# Fitting a nanobody to pyridoxal phosphate homeostasis protein

An arginine, with its long hydrocarbon stem and charged tip, can offer a binder two kinds of chemistry. One such arginine lay on a helix of the target, pyridoxal phosphate homeostasis protein from unclassified Acidobacteriota, a turn away from a proline and a phenylalanine.

Target sequence: MIADRVAAVRERITRAAKRASRPPEKVTLLAVSKTFPPEAVREAYAAGVRDFGENRVQEAETKVPVLADLAKAGLHWHLVGHLQSNKARRAVALFEWIESLDGVDLARRLARVGEETARAVRALVQVDLAEEDAKSGLPEAELMAGLEAMRGLAPLRVEGLMVLPPYFDDPQAARPFFRRLRELRDQALAAGLLAGGELSMGMSHDLEVAVEEGATIVRVGTAIFGERPPREA

Starting nanobody: QVQLQESGGGLVQPGGSLRLSCAASGFTDSIAGMRWYRQAPGEEREFVAFIHVKIGYTNYADSVKGRFTISRDNGKNTLYLQMNSLKPEDTAVYFCVAVLVSGAKSWGQGTQVTVSS

In silico complex, binder last:
């Protein structure tokens, strides 16, 4: 049952936060609902989840309007997948948060759309620490200059950083990536380059390691919804 | 400034091995990552291998996985590329690149690797 799985994930977060001497309430559980129907979102919401992530604008367009009652009641939508620039207007219409900001050109586009539509645009910059070709994310070496170029692009607010490390069988192998993202966040804050201190990192497999290293948002799909939908997505 | 000098290139038969070195000098504390690239005649530069200085994570182009190994020495001032099971397709000028924490890149001069019978 989704409710039992949400409770189990929250217990994992609580234990990891306590081991790290962190208040568990500083960690937001983001339920990644890609490939699952709106009914699964309603079930997780009934279990107390308020933050939901989608990978694709097109899929979110089929779900977000159907769930408008929950958005009015406090559900927050996050885009966590790659955003093509030509979909920026559609994304701003659907998502309160864009966690996958990967370049200055996209940031300027989002700021212009937000201004034209009078909508706040909250973002995290996705950082590429692994240098895997064809992956999304702003390369680490470009991060500080990129954040500087994003300053003053109201109504865009860059409130933190996000990372998606390579997959590792051993969750502990992701720890250096999470630690490095925290270090970059701290550096950027000290330089006045971020509007907030969010660290979106950690998923079903490695969320404990991410929480121990300072995650403020963990992105959990499989551990809440299971591995496959019973019907075609 | 960071200066890079490659060495270890040469002529080798197919199936042979070479070890390339890249000595870094100057403001080496500013290096965030190091890479090897290669360029065959008439071709664009091609990524070969990467090592993250802080994390230690390594990554390779598909064409060299399992045959090439990137590493750094004690003291972290020398980058290596161990190239095994060399093929004629590996013939190229190999470049060392340092990526600095500022975002700037520093390139070496290149060293020629020729794989032929």
């Amino acid at each position: 049952m989704i409710a039992d799985r949400v409770a189990a994930v929250r217990e994992r977060i609580t234990r990891a936060a306590k081991r790290a001497s962190r208040p568990p309430e500083k960690v937001t559980l983001l339920a990644v609902s890609k490939t699952f129907p709106p009914e699964a979102v309603r079930e997780a919401y009934a279990a107390g989840v308020r933050d939901f992530g989608e990978n694709r604008v097109q899929e979110a367009e089929t779900k977000v309007p159907v769930l408008a009652d929950l958005a009015k009641a406090g559900l927050h939508w996050h885009l966590v997948g790659h955003l093509q620039s030509n979909k920026a207007r559609r994304a701003v219409a659907l998502f309160e948060w864009i966690e996958s900001l990967d370049g200055v050109d996209l940031a300027r586009r989002l700021a212009r759309v937000g201004e034209e539509t009078a909508r706040a645009v909250r973002a995290l910059v996705q950082v590429d620490l692994a240098e895997e070709d064809a992956k999304s994310g702003l390369p680490e070496a470009e991060l500080m200059a990129g954040l500087e170029a994003m300053r003053g692009l109201a109504p865009l607010r860059v409130e933190g950083l996000m990372v998606l490390p390579p997959y590792f069988d051993d969750p502990q192998a992701a720890r250096p990536f999470f630690r490095r993202l925290r270090e970059l966040r701290d550096q950027a804050l000290a330089a006045g380059l971020l509007a907030g201190g969010e660290l979106s990192m950690g998923m079903s497999h490695d969320l404990e390691v991410a929480v121990e290293e300072g995650a403020t948002i963990v992105r959990v799909g499989t551990a809440i919804f299971g591995e496959r939908p019973p019907r075609e997505a | 400034q960071v200066q890079l000098q490659e060495s270890g290139g040469g002529l080798v038969q197919p199936g042979g091995s070479l070890r390339l070195s890249c000595a870094a000098s100057g403001f080496t504390d500013s290096i965030a990552g190091m890479r090897w690239y290669r360029q065959a005649p008439g071709e664009e530069r091609e990524f070969v291998a990467f090592i993250h200085v802080k994390i230690g994570y390594t990554n390779y182009a598909d064409s060299v996985k399992g045959r090439f190994t990137i590493s750094r020495d004690n003291g972290k001032n020398t980058l290596y590329l161990q190239m095994n099971s060399l093929k004629p397709e590996d013939t190229a000028v190999y470049f060392c690149v340092a990526v600095l924490v500022s975002g700037a890149k520093s390139w070496g001069q290149g060293t020629q690797v020729t794989v032929s019978s």

All structures and changes in binding came from a model's predictions, and none was measured at the bench. Each design was built on the best one so far, called the reference, and compared with it. Residues were numbered sequentially along each chain rather than by an antibody scheme.

## The three binding loops

The first design changed R to N at position 35 in CDR1, Y to H at position 57 in CDR2, and G to L at position 103 in CDR3. The model had not placed the starting nanobody with confidence, so the old residues had no dependable contacts. The design was a poorer predicted binder. Its placement was also uncertain, leaving the decline unexplained, and the starting sequence remained the reference.

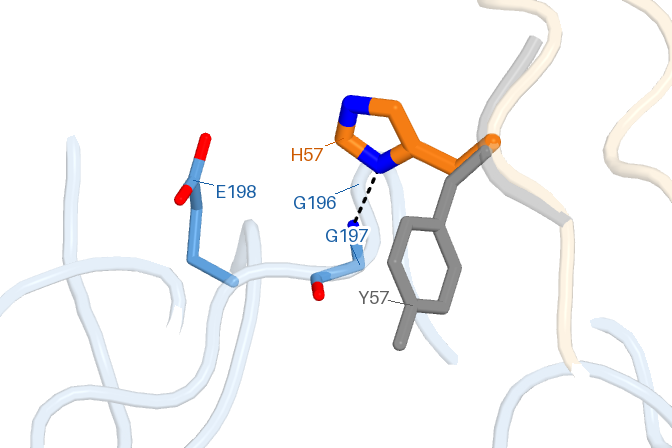
Y to H at position 57, with the old binder laid onto the new pose, the old side chain in gray, the new one in orange, and target G196, G197 and E198 in blue. Dashes in these pictures mark polar contacts in a single prediction; the text goes by what most predictions agree on, which may be fewer bonds.

Next came I to P at position 55 and Y to D at position 57, both in CDR2, with S to Y at position 102 in CDR3. Again the old residues had no known partners. Predicted affinity was lower, and the substitutions were dropped. No reliable complex emerged to show why.

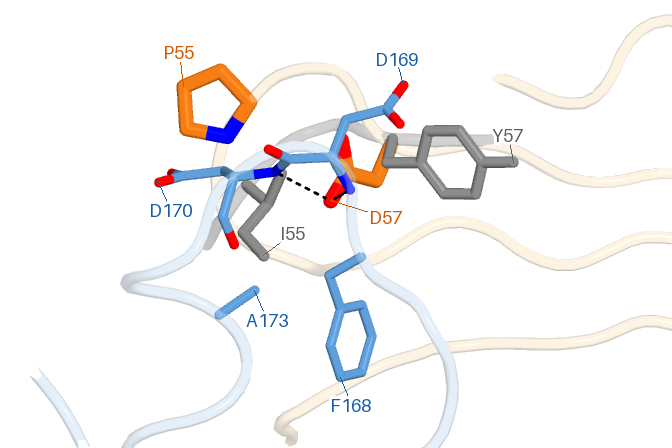
Y to D at position 57 and I to P at position 55, with the old binder laid onto the new pose near target F168, D169, D170 and A173.

Another design paired K to I at position 54 in CDR2 with V to T at position 101 in CDR3, two more positions without assigned contacts. By the model it was more likely to bind, and it became the reference. Binder I54 rested against target R180, while binder T101 grazed target A141. Replacing lysine plausibly removed a repulsion between positive charges and supplied a nonpolar partner for the arginine's stem, though neither substitution was tested alone.

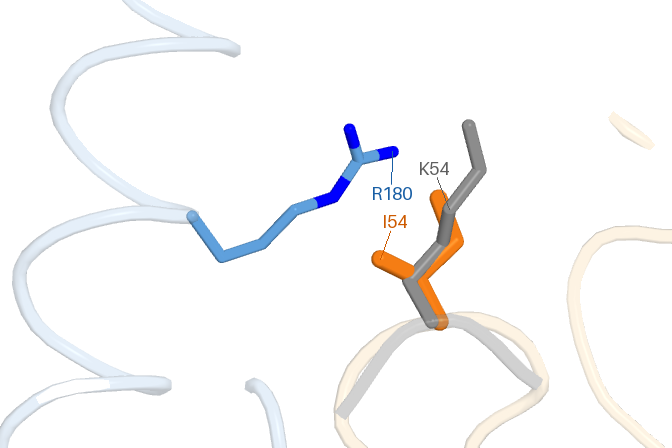
K to I at position 54, beside target R180.

## Around target E131, A141 and the R180 helix

In CDR1, G to N at position 33 replaced a residue with no consistent target contact. Predicted affinity rose, and N33 was carried forward. The asparagine made only glancing contact with target E131. A small polar side chain may have suited that acidic neighbor, or losing glycine may have steadied the loop, but so faint a contact did not settle the cause.

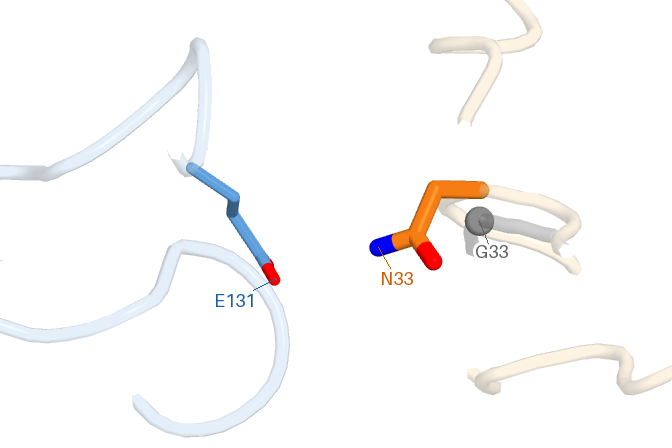
G to N at position 33, beside target E131.

The following design combined N to Y at position 33 with I to E at position 55. Binder N33 had brushed target E131, and binder I55 had nestled against target L129, P176, F177 and R180. This was a far poorer predicted binder, so the reference stood. The model could no longer place the nanobody reliably. Although glutamate can pair with arginine, the rest of this patch was nonpolar, and burying a charge there was probably costly. The bulky tyrosine may also have contributed.

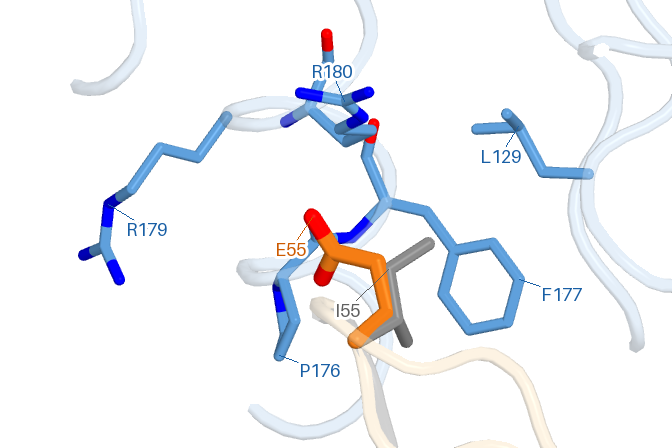
I to E at position 55, with the variant laid onto the earlier pose among target L129, P176, F177, R179 and R180.

In CDR3, G to A at position 103 added a methyl group to a residue whose backbone had formed a hydrogen bond with the backbone of target A141. Predicted affinity was about the same, and the glycine stayed. The alanine lay against target A141 and E142 instead of making that bond, which suggested a roughly even trade.

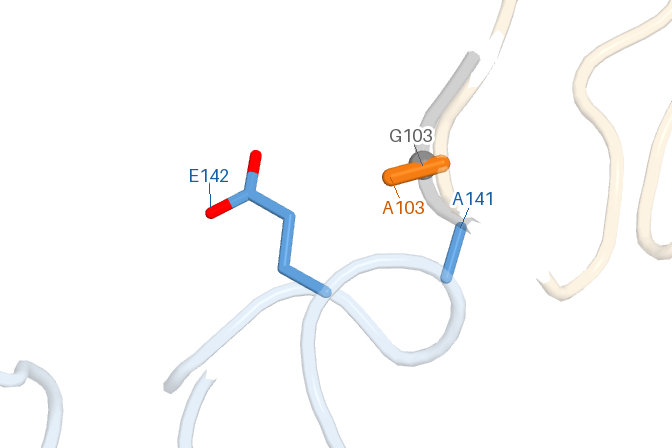
G to A at position 103, beside target A141 and E142.

## The CDR2 face and its neighbors

One design joined Y to L at position 57, N to H at position 59 and T to S at position 101. Binder Y57 had lain against target A130, P166, F168 and F177 while hydrogen bonding to E132. Binder N59, also in CDR2, had bonded to the backbone of target E131 and touched E132, and binder T101 had skimmed target A141. The model judged this design far less likely to bind, and it was set aside. No dependable pose remained. Leucine lacked both the ring and the hydroxyl of tyrosine, a plausible cause that could not be separated from the other changes.

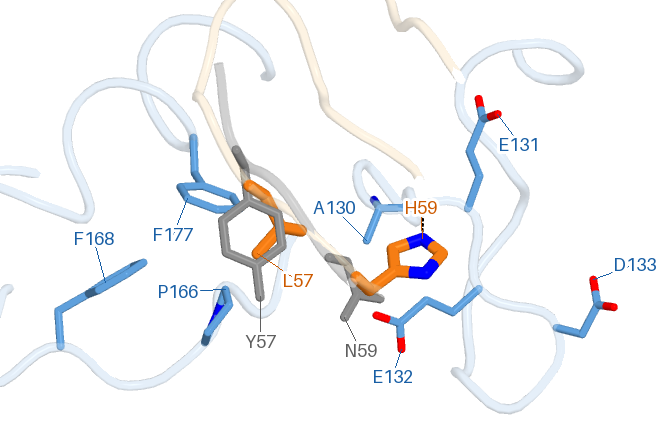
Y to L at position 57 and N to H at position 59, with target A130, E131, E132, D133, P166, F168 and F177.

A single substitution, T to P at position 101, then altered the CDR3 residue at the fringe of target A141. Predicted affinity fell, so threonine was retained. The proline made light contact with target A141 and E142, which did little to explain the loss. Its rigid ring and missing backbone NH may have disturbed the loop.

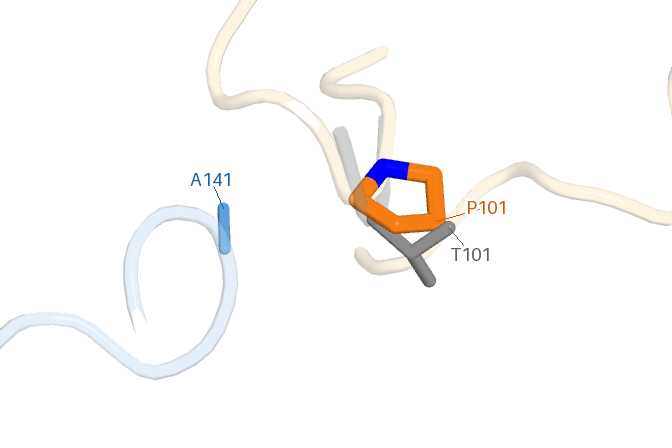
T to P at position 101, beside target A141.

Y to I at position 57 came with L to W at position 100 in CDR3. The tyrosine had covered the target patch around P166, F168 and F177, whereas the leucine had only just reached target A141. The result was a much poorer predicted binder and was not kept. Its position on the target was uncertain. Like leucine before it, isoleucine probably could not replace the tyrosine's broad packing and bond to target E132, although the large tryptophan could also have crowded the interface.

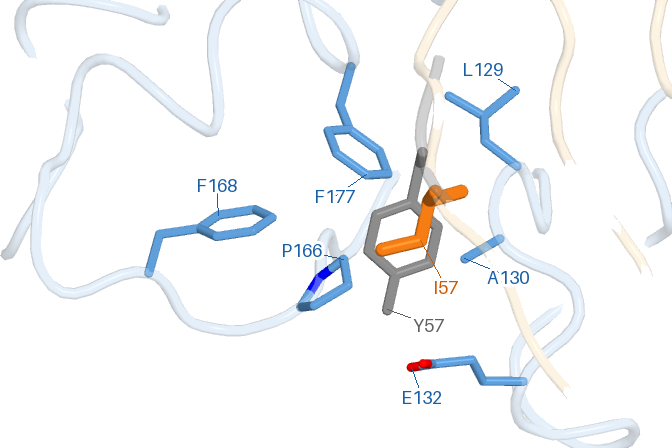
Y to I at position 57, with target L129, A130, E132, P166, F168 and F177.

Two CDR2 side chains were then shortened, by F to V at position 50 and I to V at position 55. Binder F50 had leaned on target A130 and E131, and binder I55 had occupied the patch between target L129 and the R180 helix. Predicted affinity dropped sharply, leaving the reference in place. The model found no convincing arrangement for the pair. Both side chains were still nonpolar, so lost volume and shape seemed the likeliest explanation.

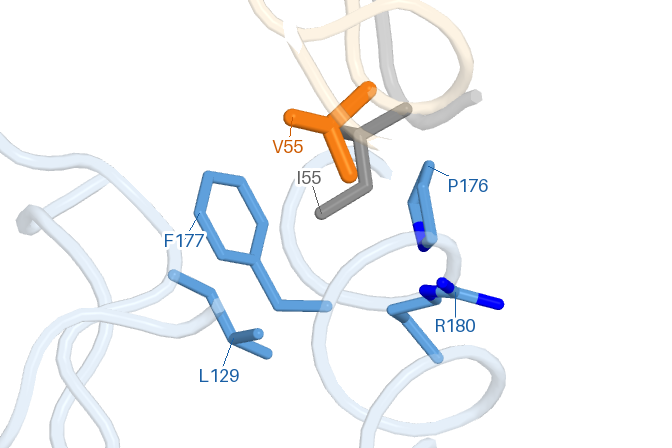
I to V at position 55, with target L129, P176, F177 and R180.

In neighboring CDR1, M to Q at position 34 changed a residue that made no lasting contact with the target. The design was about as likely to bind, by the model, and methionine was kept. Glutamine did not engage the target either, as expected at a position that usually faces into the nanobody's core. Elsewhere, binder N59 lost its hydrogen bond to the backbone of target E131, suggesting that this particular bond was dispensable.

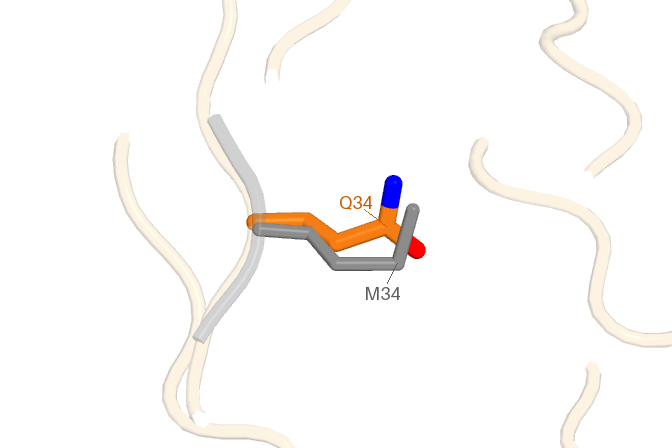
M to Q at position 34, with no target residue close enough to be drawn.

Back in CDR2, F to R at position 50 accompanied I to M at position 55. The phenylalanine had contacted target A130 and E131, and the isoleucine target L129, P176, F177 and R180. Predicted affinity was far lower, and both substitutions were discarded. Yet binder R50 hydrogen bonded to the backbone of target A130 and lay against E131, while binder M55 kept the isoleucine's partners. The contacts therefore did not explain the loss. One possibility was that the flexible replacements fitted less snugly than a ring and a branched chain.

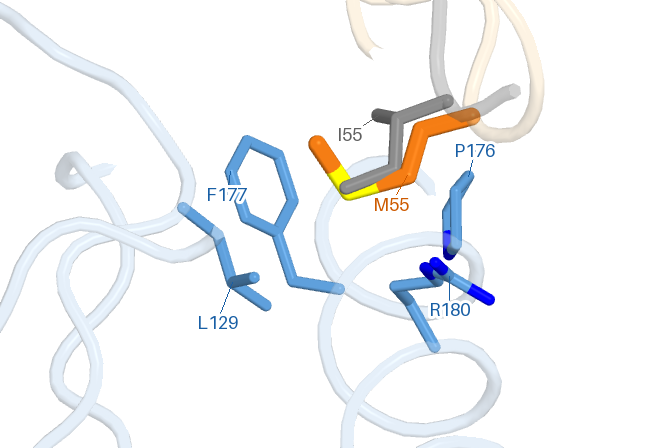
I to M at position 55, with target L129, P176, F177 and R180.

A further design made H to M at position 52 in CDR2, I to Y at position 54 and T to F at position 101. Binder H52 had hydrogen bonded to target E140 and pressed against both E140 and R180. Binder I54 had also met target R180, and binder T101 had grazed target A141. By the model, binding became far less likely, and the reference held. The new residues could not be placed with confidence. Losing the histidine's polar bond may have hurt, as may fitting in two larger aromatic side chains.

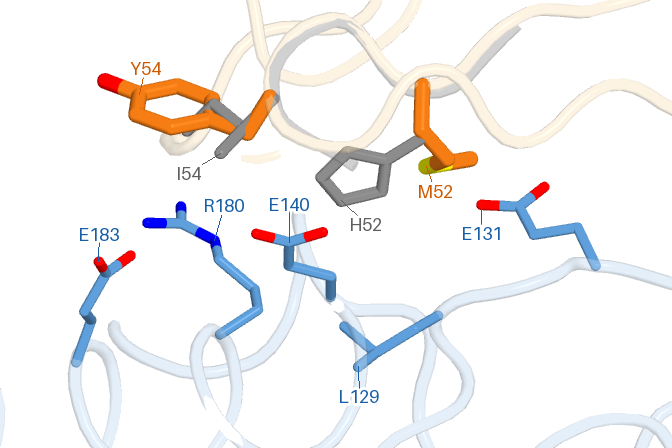
H to M at position 52 and I to Y at position 54, with the variant laid onto the earlier pose near target L129, E131, E140, R180 and E183.

## CDR1 and the target surface from A130 to A141

A to L at position 32 in CDR1 was combined with V to T at position 99 and G to A at position 103 in CDR3. Binder A32 and V99 had each lightly touched target A141, and binder G103 had shared a backbone hydrogen bond with it. This was a better predicted binder and became the reference.

Binder L32 now lay against target E140 and A141. Binder A103 also rested on that alanine, while binder T99 still only brushed it. Binder N59 moved its hydrogen bond from the backbone of target E131 to that of A130. Because alanine at position 103 had made little difference alone, the leucine's longer reach was an attractive explanation, but the gain could be assigned only to the combination.

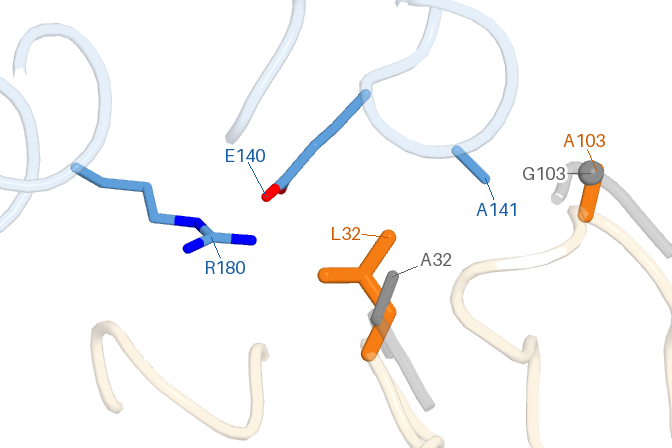
A to L at position 32 and G to A at position 103, with target E140, A141 and R180.

M to Q at position 34 was repeated on this reference, where the methionine again had no regular target partner. Predicted affinity was essentially unchanged, and the substitution was not adopted. The glutamine likewise found no partner, and binder N59 gained contact with target E132 without evident benefit.

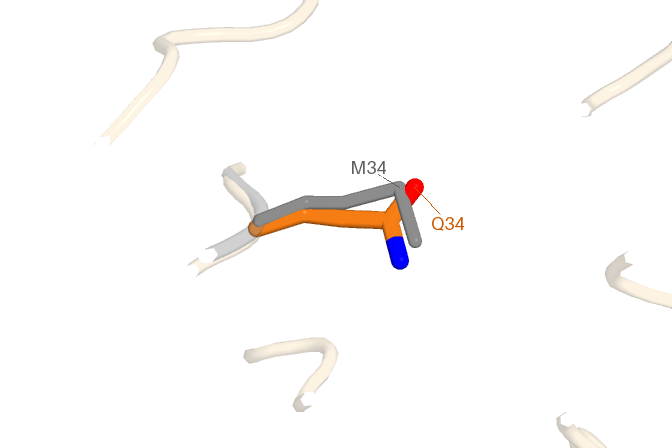
M to Q at position 34, with no target residue near enough to appear.

R to Y at position 35 was paired with F to M at position 50. Binder R35 had formed a salt bridge with target E131, and binder F50 had sat against target A130 and E131. The model rated the design less likely to bind, so it was not carried forward. Binder Y35 touched target E131 and hydrogen bonded to it, binder M50 kept the phenylalanine's partners, and binder N59 lost its bond to the backbone of target A130. A neutral hydrogen bond may have been a weak replacement for a charge pair, though losing the ring at position 50 could also have mattered.

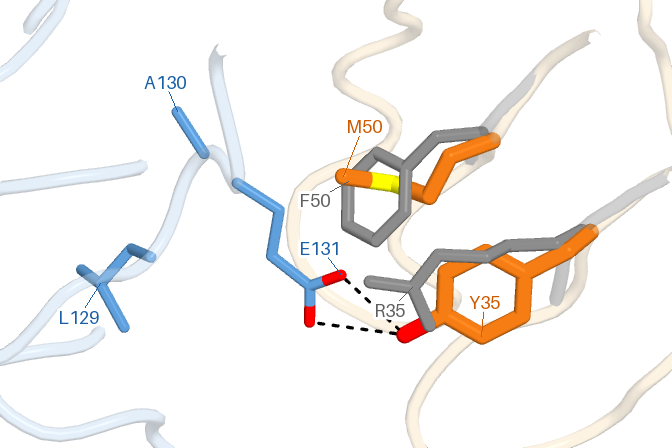
F to M at position 50 and R to Y at position 35, with target L129, A130 and E131.

## The whole interface

The best design overall carried L32, N33, I54, T99, T101 and A103 in place of the starting residues. It was a far better predicted binder than the starting nanobody, and its interface was modelled with confidence.

Final nanobody: QVQLQESGGGLVQPGGSLRLSCAASGFTDSILNMRWYRQAPGEEREFVAFIHVIIGYTNYADSVKGRFTISRDNGKNTLYLQMNSLKPEDTAVYFCVATLTSAAKSWGQGTQVTVSS

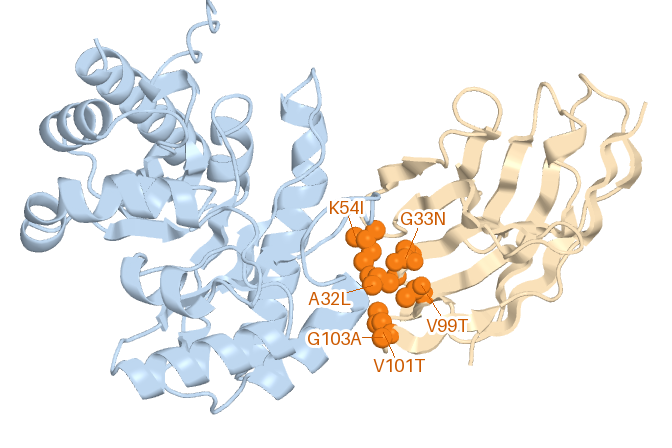
The whole final complex, with the target in pale blue, the binder in pale orange, and side chains that differ from the start as orange spheres.

The predictions favored an interface carried mainly by the binder's CDR2. Isoleucine at position 55 fitted against target L129, P176, F177 and R180, with an uncharged isoleucine at position 54 beside the same arginine. Tyrosine at position 57 offered a ring to target A130, P166, F168 and F177 and a hydrogen bond to E132. Phenylalanine at position 50 covered target A130 and E131, while the binder's polar H52 and N59 bonded to target E140 and the A130 backbone, respectively.

Around that core, the predictions favored a positive arginine at position 35 and a small polar asparagine at position 33 near target E131, along with a nonpolar leucine at position 32 against target E140 and A141. Position 103 accepted glycine or alanine, and position 34 methionine or glutamine.

The model disfavored proline at position 101 and every design that replaced the binder's R35, F50, H52, I55 or Y57. Those five were only ever changed alongside other residues, so their individual importance remained an inference. On that evidence, the changes to avoid were a charged, smaller or more flexible side chain at position 55, loss of the aromatic rings at positions 50 and 57, and removal of the binder's partners for target E131 and E140.